User: The target is the bacterial large ribosomal subunit protein uL22.

Target sequence: MVSAGRAVAKYIKTSPYKMRKVIDLIRGKDVNLALGLLENVEKRSRIYLIRALKSAIASAKQGGKVKQDDLFIWKITADDGPTMRRYKAAAMGRATMIRKRTSHITIELGRTETPKIGKK

Starting nanobody, numbered sequentially along the chain: EVQLVESGGGVVQPGGSLRLSCAASGFIVSDNRMYWYRQAAGIERELIASINQSGRTKYVDSVKGRFTISRDNSENTMYLQMNSLRAEDTGLYYCTALLWPPGSYDLPGEYYWGQGTLVTVSS

Here is the predicted structure of the unmutated complex.
């Protein structure tokens, strides 16, 4: 197993459910294709995922010999983060509790060049 | 169910040409990274060509300029056009796909293999 680059983004103010729907569009895609696909998703998920993906790409480039064109999304997950409580004004001077779910995103990038698979 | 079926192998003289086919079912070829591997007798499988979702291709140096990977989305099939064949190109050729199974979203992708098609280059 070879991870070319990795990023973790924690405490994202979007539910894991919403994140997983967007993640399904880009799982396994080349990073440049994934960046293009993300331009067509809703704004909140777009911002968080592009930021996380660019961070993973930068991580891969630290070694100095990996081209962005050679990277693809090998693993990407959205895990449950903490649920935050917020109170919103309601009718008759009362407050209503609302729950704000958060997500943690993990991205691992693979390289095109050499997936070696042992003899079967 | 994922299946990869290679065809088009055979016996050919040095300098000749063959076109290999990889018919896929259970997934869409153009949505996924696809590969051609080969295995000569007594040697580990080696990656020789790949095509990504954007249609970009890569080749190992030993086949560059002689082999061309392509795909036909209407047939859900990947191809390997092999020209200027040499004796060292003899081997079993495999089609491979990197896929993410449903329900395994927290796992890395898995490689799926066909059964292989034999190419023999001899005079």
């Amino acid at each position: 197993m070879v991870s070319a680059g990795r990023a973790v983004a924690k405490y994202i103010k979007t539910s894991p459910y919403k994140m997983r729907k967007v993640i399904d569009l880009i799982r396994g895609k080349d990073v440049n294709l994934a960046l293009g696909l993300l331009e067509n998703v809703e704004k909140r998920s777009r911002i968080y995922l592009i930021r996380a993906l660019k961070s993973a790409i930068a991580s891969a480039k630290q070694g100095g010999k990996v081209k962005q064109d050679d990277l693809f999304i090998w693993k990407i997950t959205a895990d449950d983060g903490p649920t935050m409580r917020r109170y919103k004004a309601a009718a008759m001077g009362r407050a209503t509790m609302i729950r704000k779910r958060t997500s943690h995103i993990t991205i691992e990038l693979g390289r095109t060049e050499t997936p070696k698979i042992g003899k079967k | 169910e994922v299946q990869l079926v290679e065809s088009g192998g055979g016996v050919v003289q040095p300098g000749g040409s063959l076109r290999l086919s990889c018919a896929a079912s259970g997934f869409i070829v153009s949505d996924n990274r696809m590969y051609w591997y080969r295995q000569a007798a007594g040697i580990e499988r080696e990656l020789i060509a790949s095509i990504n979702q954007s249609g970009r291709t890569k080749y190992v140096d030993s086949v560059k300029g002689r082999f061309t990977i392509s795909r036909d989305n209407s047939e859900n099939t990947m191809y390997l056009q092999m020209n200027s064949l040499r004796a060292e190109d003899t081997g079993l050729y495999y089609c491979t796909a990197l896929l993410w199974p449903p329900g395994s979203y927290d796992l890395p992708g898995e490689y799926y293999w066909g059964q292989g098609t034999l190419v023999t280059v001899s005079s």

All structures and outcomes here come from computation rather than measurement.

What does the swap K58Y do to the nanobody?

Expert: Predicted affinity stays about the same with K58Y. In CDR2, the binder's K58 forms salt bridges with target D70 and E113, whereas tyrosine rests against target T112 and E113. The ring's packing may make up for the lost charge pairs. The starting nanobody remains the parent sequence, on which the next design is built.

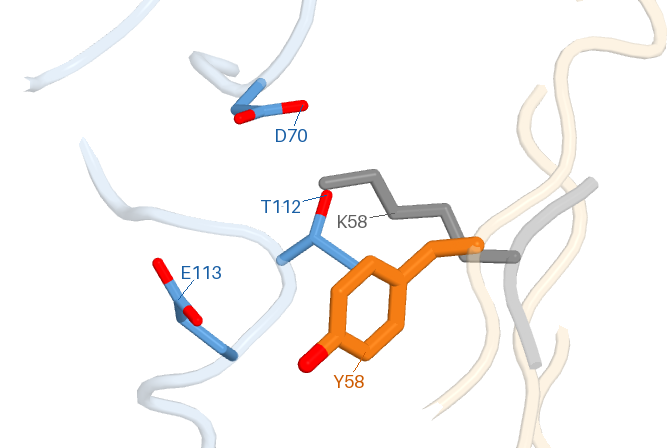
K58Y is shown by target D70, T112 and E113, with the old side chain gray, the new one orange and target residues blue. These views use one predicted model apiece and draw its polar contacts as dashes; the discussion ignores those that don't recur across predictions.

User: How about L98W in CDR3?

Expert: L98W is a poorer predicted binder than the parent sequence. The leucine lies against target F72, but the tryptophan design cannot be placed reliably, so its contacts are unknown. Perhaps the double ring needs more room than this spot offers. L98 stays.

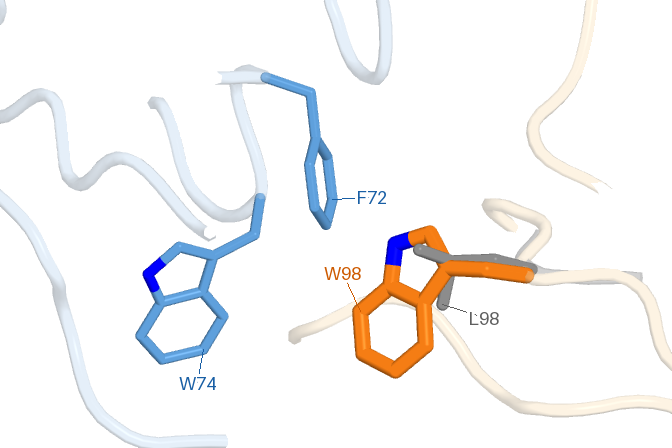
L98W is shown beside target F72 and W74.

User: What happens with R33Y in CDR1?

Expert: Computed binding is essentially unchanged. The binder's R33 makes a salt bridge with target D30, leans on F72 and hydrogen-bonds to T112. Tyrosine touches D30 and F72 without either polar bond. Elsewhere, binder E44 reaches target I117, while binder N52 stops packing against D30. These gains and losses may cancel, and the swap is not carried forward.

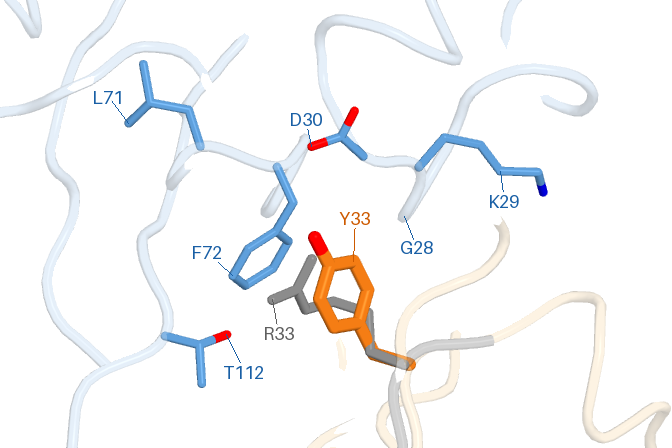
R33Y appears among target residues including D30, F72 and T112.

User: And Q53N in CDR2?

Expert: Predicted affinity holds level. Glutamine hydrogen-bonds to the backbone of target G28 and lies along K29. Asparagine keeps the K29 contact and bonds to the backbone of target D30 instead, while binder Y37 picks up target P115. Either amide seems able to find a backbone partner in this loop. The parent sequence keeps Q53.

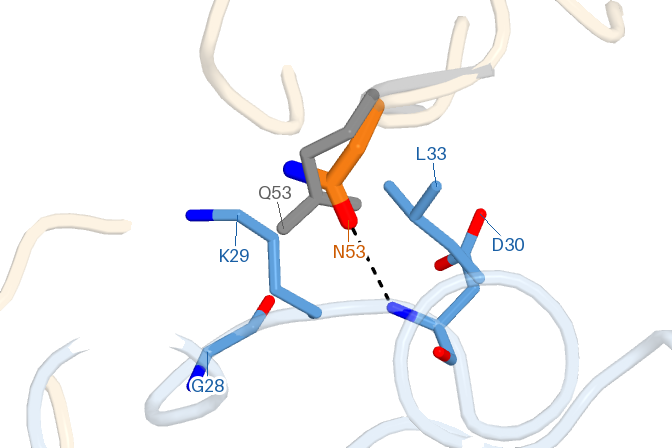
Q53N is drawn with target G28, K29, D30 and L33.

User: What does Y111L do in CDR3?

Expert: Computed binding goes up with Y111L. The tyrosine has no consistent partner on the target, while leucine meets target M1. Binder Y35 also gains a contact with M1, and binder L47 with target T112. A smaller, nonpolar side chain may let this face of the nanobody settle more closely. This design becomes the parent sequence.

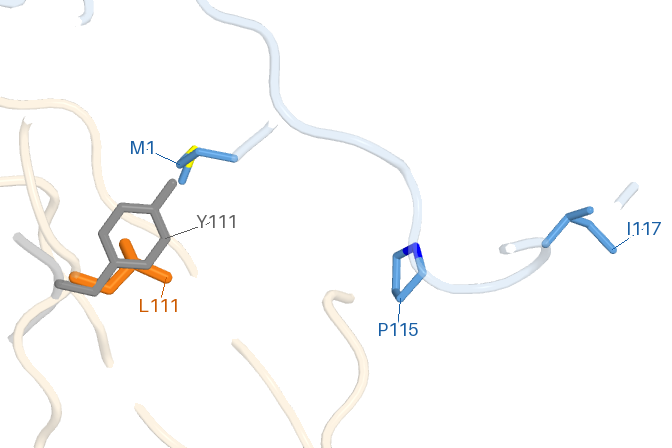
Y111L is shown with target M1, P115 and I117.

User: On that parent sequence, how does P108E fare?

Expert: Predicted affinity is lower. Like proline, glutamate at this CDR3 position lies against target W74 and K75, but the nanobody shifts. Binder R56 gains bonds to the target's D69 backbone and D70, and binder K58 meets target T112. Meanwhile, binder Y35, L47 and Y105 lose their packing with target M1, T112 and R27, respectively. Proline's rigidity may hold the loop in a useful shape, and P108 is retained.

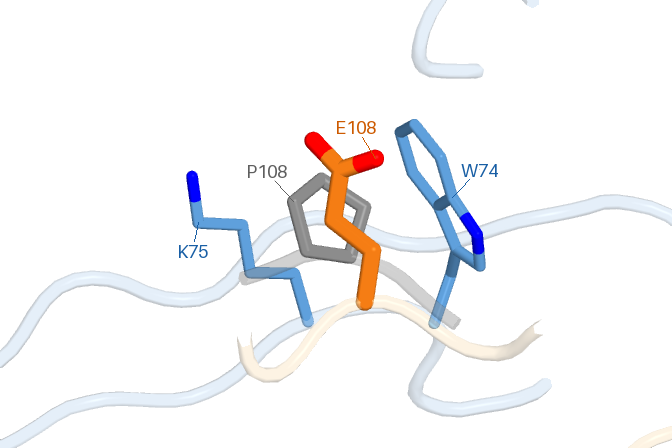
P108E appears next to target W74 and K75.

User: What about N52D in CDR2?

Expert: N52D makes a poorer predicted binder. The asparagine touches target D30 and hydrogen-bonds to it, and no dependable arrangement emerges for the aspartate design. A likely explanation is that the swap removes a hydrogen-bond donor and puts a negative charge beside another. The parent sequence keeps N52.

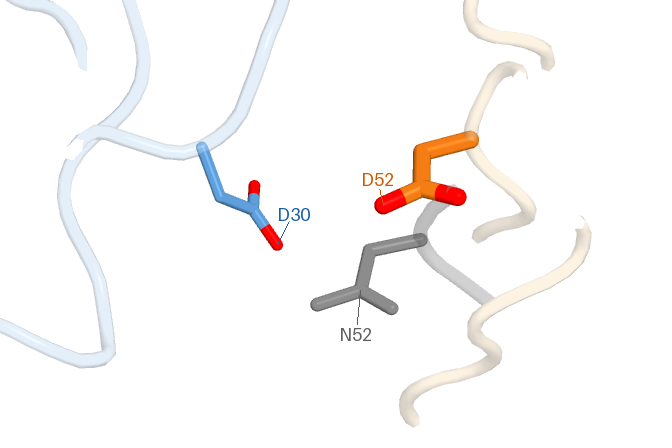
N52D is drawn alongside target D30.

User: Back in CDR3, what does L98F give?

Expert: Computed binding goes down sharply. The parent's leucine contacts target F72, whereas the phenylalanine design has no trustworthy placement. Both aromatic replacements fare worse, suggesting that this site suits a compact aliphatic side chain. The contacts do not explain why the smaller ring costs more. L98 is kept.

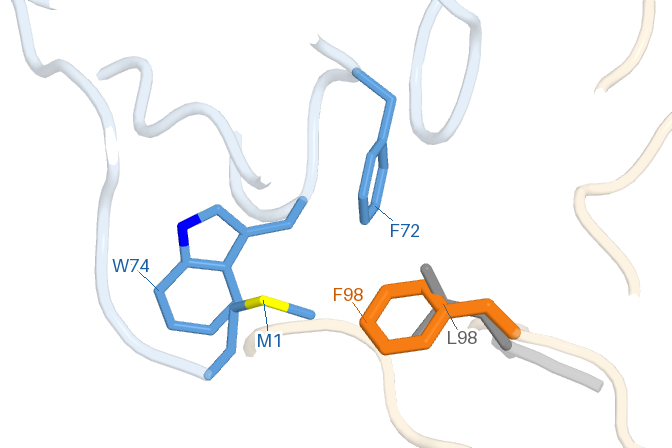
L98F is shown with target M1, F72 and W74.

User: How does Y105D compare, in the same loop?

Expert: It is about as good a predicted binder as the parent sequence. Y105 rests against target R27 and hydrogen-bonds to it through its own backbone. Aspartate still touches R27, but lacks that bond and sits near the negative charge of target D24. Attraction to R27 might offset repulsion from D24. The swap is not adopted.

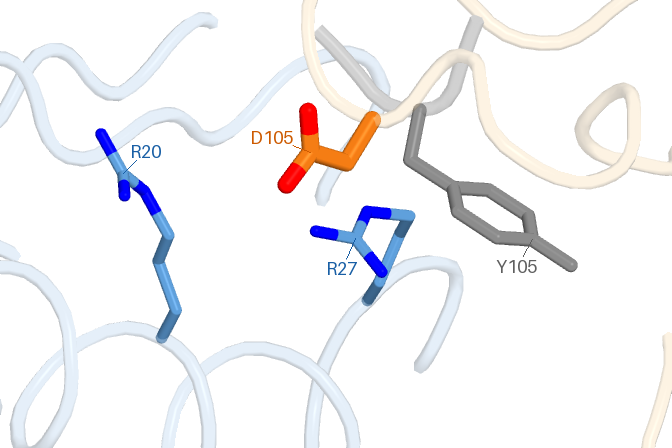
Y105D appears with target R20 and R27.

User: What is the result of R56W in CDR2?

Expert: Predicted affinity is much higher with R56W. Arginine forms a salt bridge with target D69, while tryptophan lies across both D69 and D70, and the nanobody repositions. Binder Y35 and N52 gain hydrogen bonds to the backbones of target T112 and D69, respectively, and binder Y37 meets target I117. In exchange, Y35 leaves target M1, and target D30 loses its salt bridge with binder R33 and its hydrogen bond with N52.

Even acidic residues offer surface for packing, and the broad ring may use it to support a better overall fit. The parent sequence now carries R56W/Y111L.

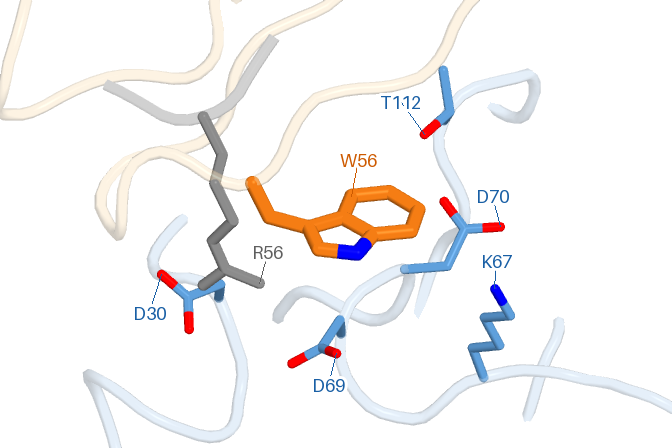
R56W is drawn among target residues including K67, D69 and D70.

User: From there, what does Y105R do?

Expert: Computed binding hardly moves. Tyrosine lies against target R27, while arginine reaches target R20 and uses its backbone to hydrogen-bond to R27. Since either charge is tolerated at binder position 105, its side chain probably matters little. The parent sequence is unchanged.

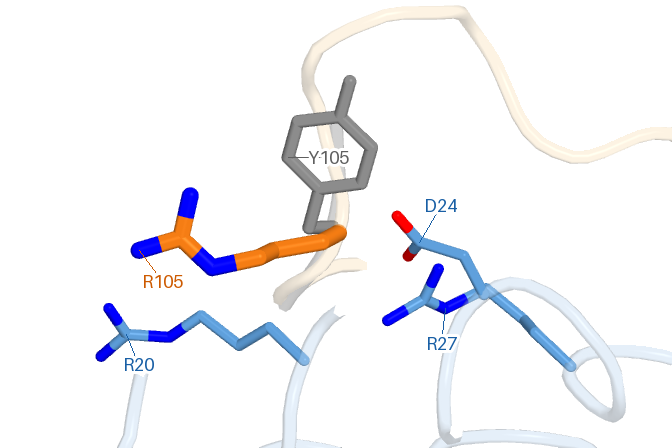
Y105R is shown near target R20, D24 and R27.

User: What about K58V?

Expert: Predicted affinity is lower with valine. The binder's K58 pairs with target D70 and E113 and touches T112, and valine keeps only the T112 contact. Binder R33 picks up a salt bridge with D70, but binder N52 and Y105 lose packing against target D30 and R27, respectively. Valine has neither lysine's charge nor the broad surface that may have compensated in K58Y. K58 stays.

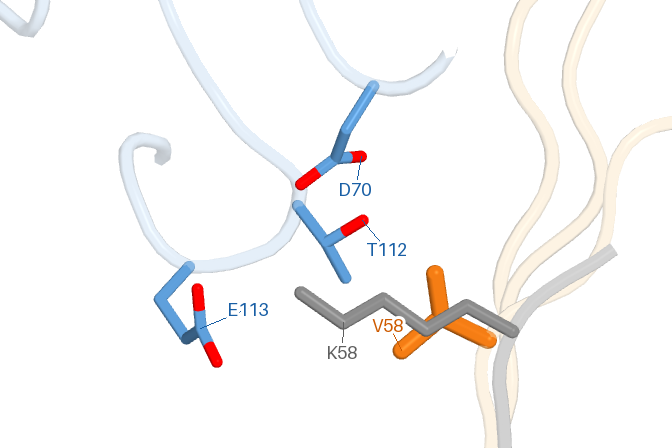
K58V appears beside target D70, T112 and E113.

User: How does R33H turn out?

Expert: R33H is a far poorer predicted binder. Histidine keeps arginine's contact with target F72 but hydrogen-bonds to target D30 in place of T112. The contacts that binder Y35, Y37 and N52 gained with R56W disappear. New ones form, from binder Y35, P108 and G109 to target M1, K75 and W74, respectively, but apparently do not compensate. R33 may help hold the arrangement that came with W56, and it is retained.

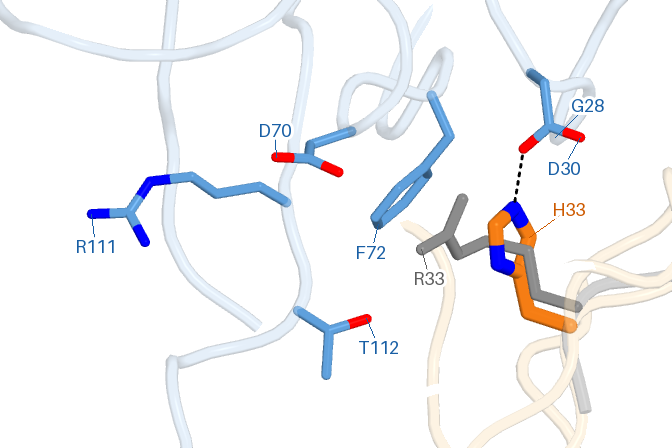
R33H is drawn among target residues including D30, F72 and T112.

User: And Q53K?

Expert: Computed binding goes down steeply. In this parent sequence, glutamine hydrogen-bonds to the backbones of target G28 and D30 and nestles against K29 and L33. The lysine design's position is too uncertain to describe. Given that asparagine was tolerated earlier, the site may need a neutral amide, and a positive charge could be unwelcome beside target K29. The swap is dropped.

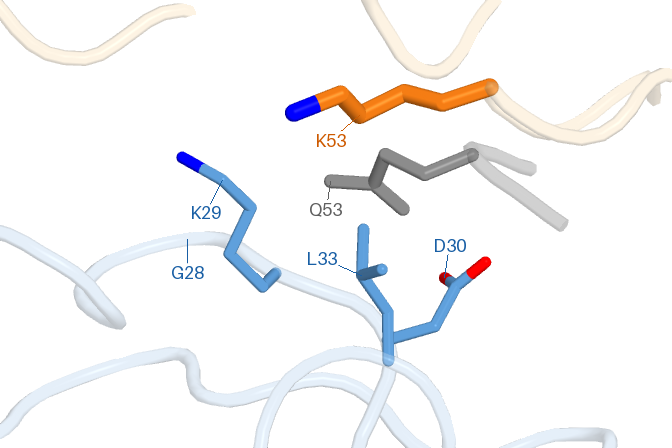
Q53K is shown with target G28, K29, D30 and L33.

User: What happens next door with S54H?

Expert: Predicted affinity is much lower. The binder's S54 hydrogen-bonds to target D30 through both its backbone and its hydroxyl. With histidine, the prediction does not settle on a reliable complex. The ring may be too large for the close approach that serine allows, so the parent sequence keeps S54.

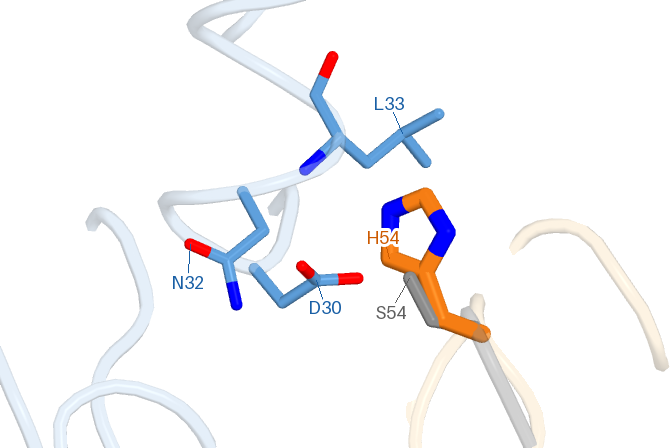
S54H is overlaid on the parent's pose, by target D30, N32 and L33.

User: What does K58S give?

Expert: Computed binding goes down. Serine only grazes target T112 and loses lysine's salt bridges with target D70 and E113, although binder R33 again pairs with D70. Together with the valine and tyrosine designs, this suggests that position 58 needs enough reach to engage E113, by charge or by packing. K58 remains.

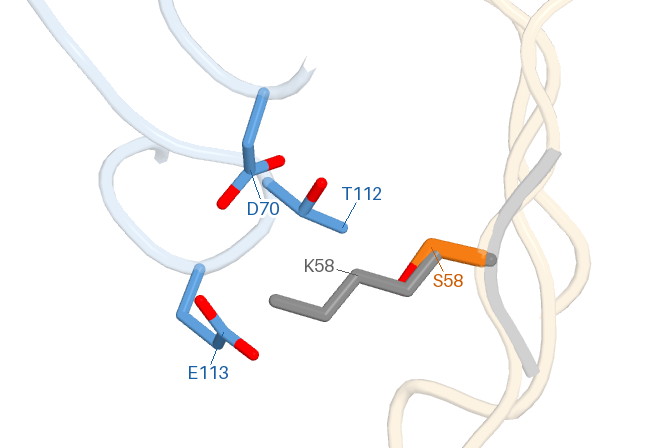
K58S appears with target D70, T112 and E113.

User: How about R33M?

Expert: This design is a much poorer predicted binder. Arginine lies against target F72 and hydrogen-bonds to T112, while the methionine design yields no contacts that can be trusted. Methionine could plausibly supply packing but not that bond, which histidine also loses. Tyrosine did without it in the starting nanobody, so the need may be specific to the later pose. R33 is kept.

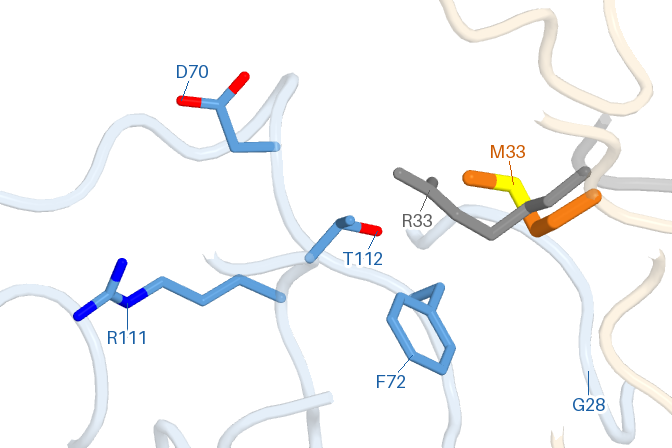
R33M is shown among target residues including D70, F72 and T112.

User: What does W56N do?

Expert: Predicted affinity is far lower with W56N. Tryptophan covers target D69 and D70, whereas asparagine finds no lasting partner. Binder R33 and N52 return to their bonds with target D30, and binder P108 regains target K75. However, binder R33 and Y35 lose their hydrogen bonds to target T112, and binder Y37 leaves target I117. This partial reversal supports the idea that the large ring anchors the newer pose. W56 stays.

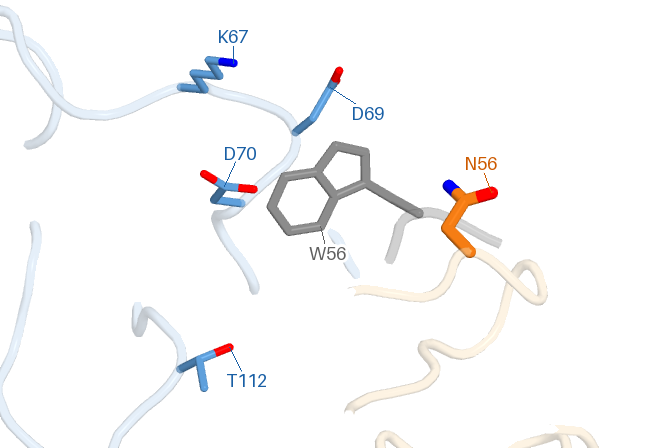
W56N is drawn with target K67, D69, D70 and T112.

User: Which design comes out best overall?

Expert: R56W/Y111L does, with much higher predicted affinity than the starting nanobody, though confidence in its modelled interface is only moderate.

Final sequence: EVQLVESGGGVVQPGGSLRLSCAASGFIVSDNRMYWYRQAAGIERELIASINQSGWTKYVDSVKGRFTISRDNSENTMYLQMNSLRAEDTGLYYCTALLWPPGSYDLPGELYWGQGTLVTVSS

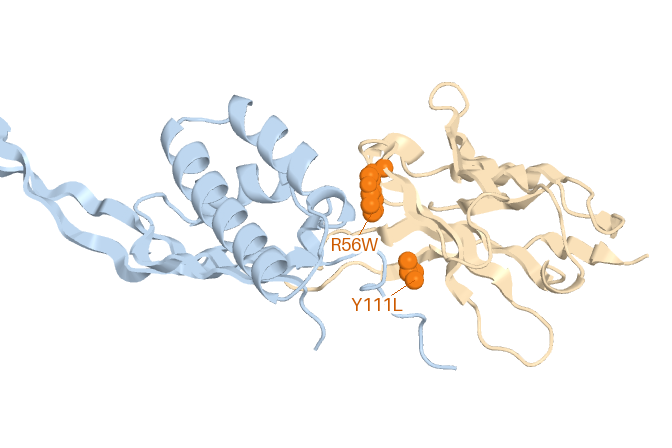
The whole complex shows the target in pale blue and the binder in pale orange, with the R56W/Y111L side chains as orange spheres.

User: What does this target want from a binder?

Expert: The predictions favor a closely fitted CDR2. That means tryptophan at 56 over target D69 and D70, and neutral polar residues around target D30: asparagine at 52, an amide at 53 and a small serine at 54. Position 58 favors a long side chain, with lysine reaching target D70 and E113. In CDR1, arginine at 33 links target F72 and T112, and Y35 bonds to the T112 backbone.

In CDR3, the predictions favor leucine at 98 against target F72, W74 and P115, proline at 108 against W74, and leucine at 111, which ends up against P115. Binder W100 spans target R27, G28, F72 and W74, and framework Y37 and W113 meet target I117, though no swap tests these. Binder position 105 accepts either charge.

The swaps to avoid for predicted binding are aromatic rings at 98, acids at 52 or 108, lysine at 53, histidine at 54, short side chains at 56 or 58, and histidine or methionine at 33.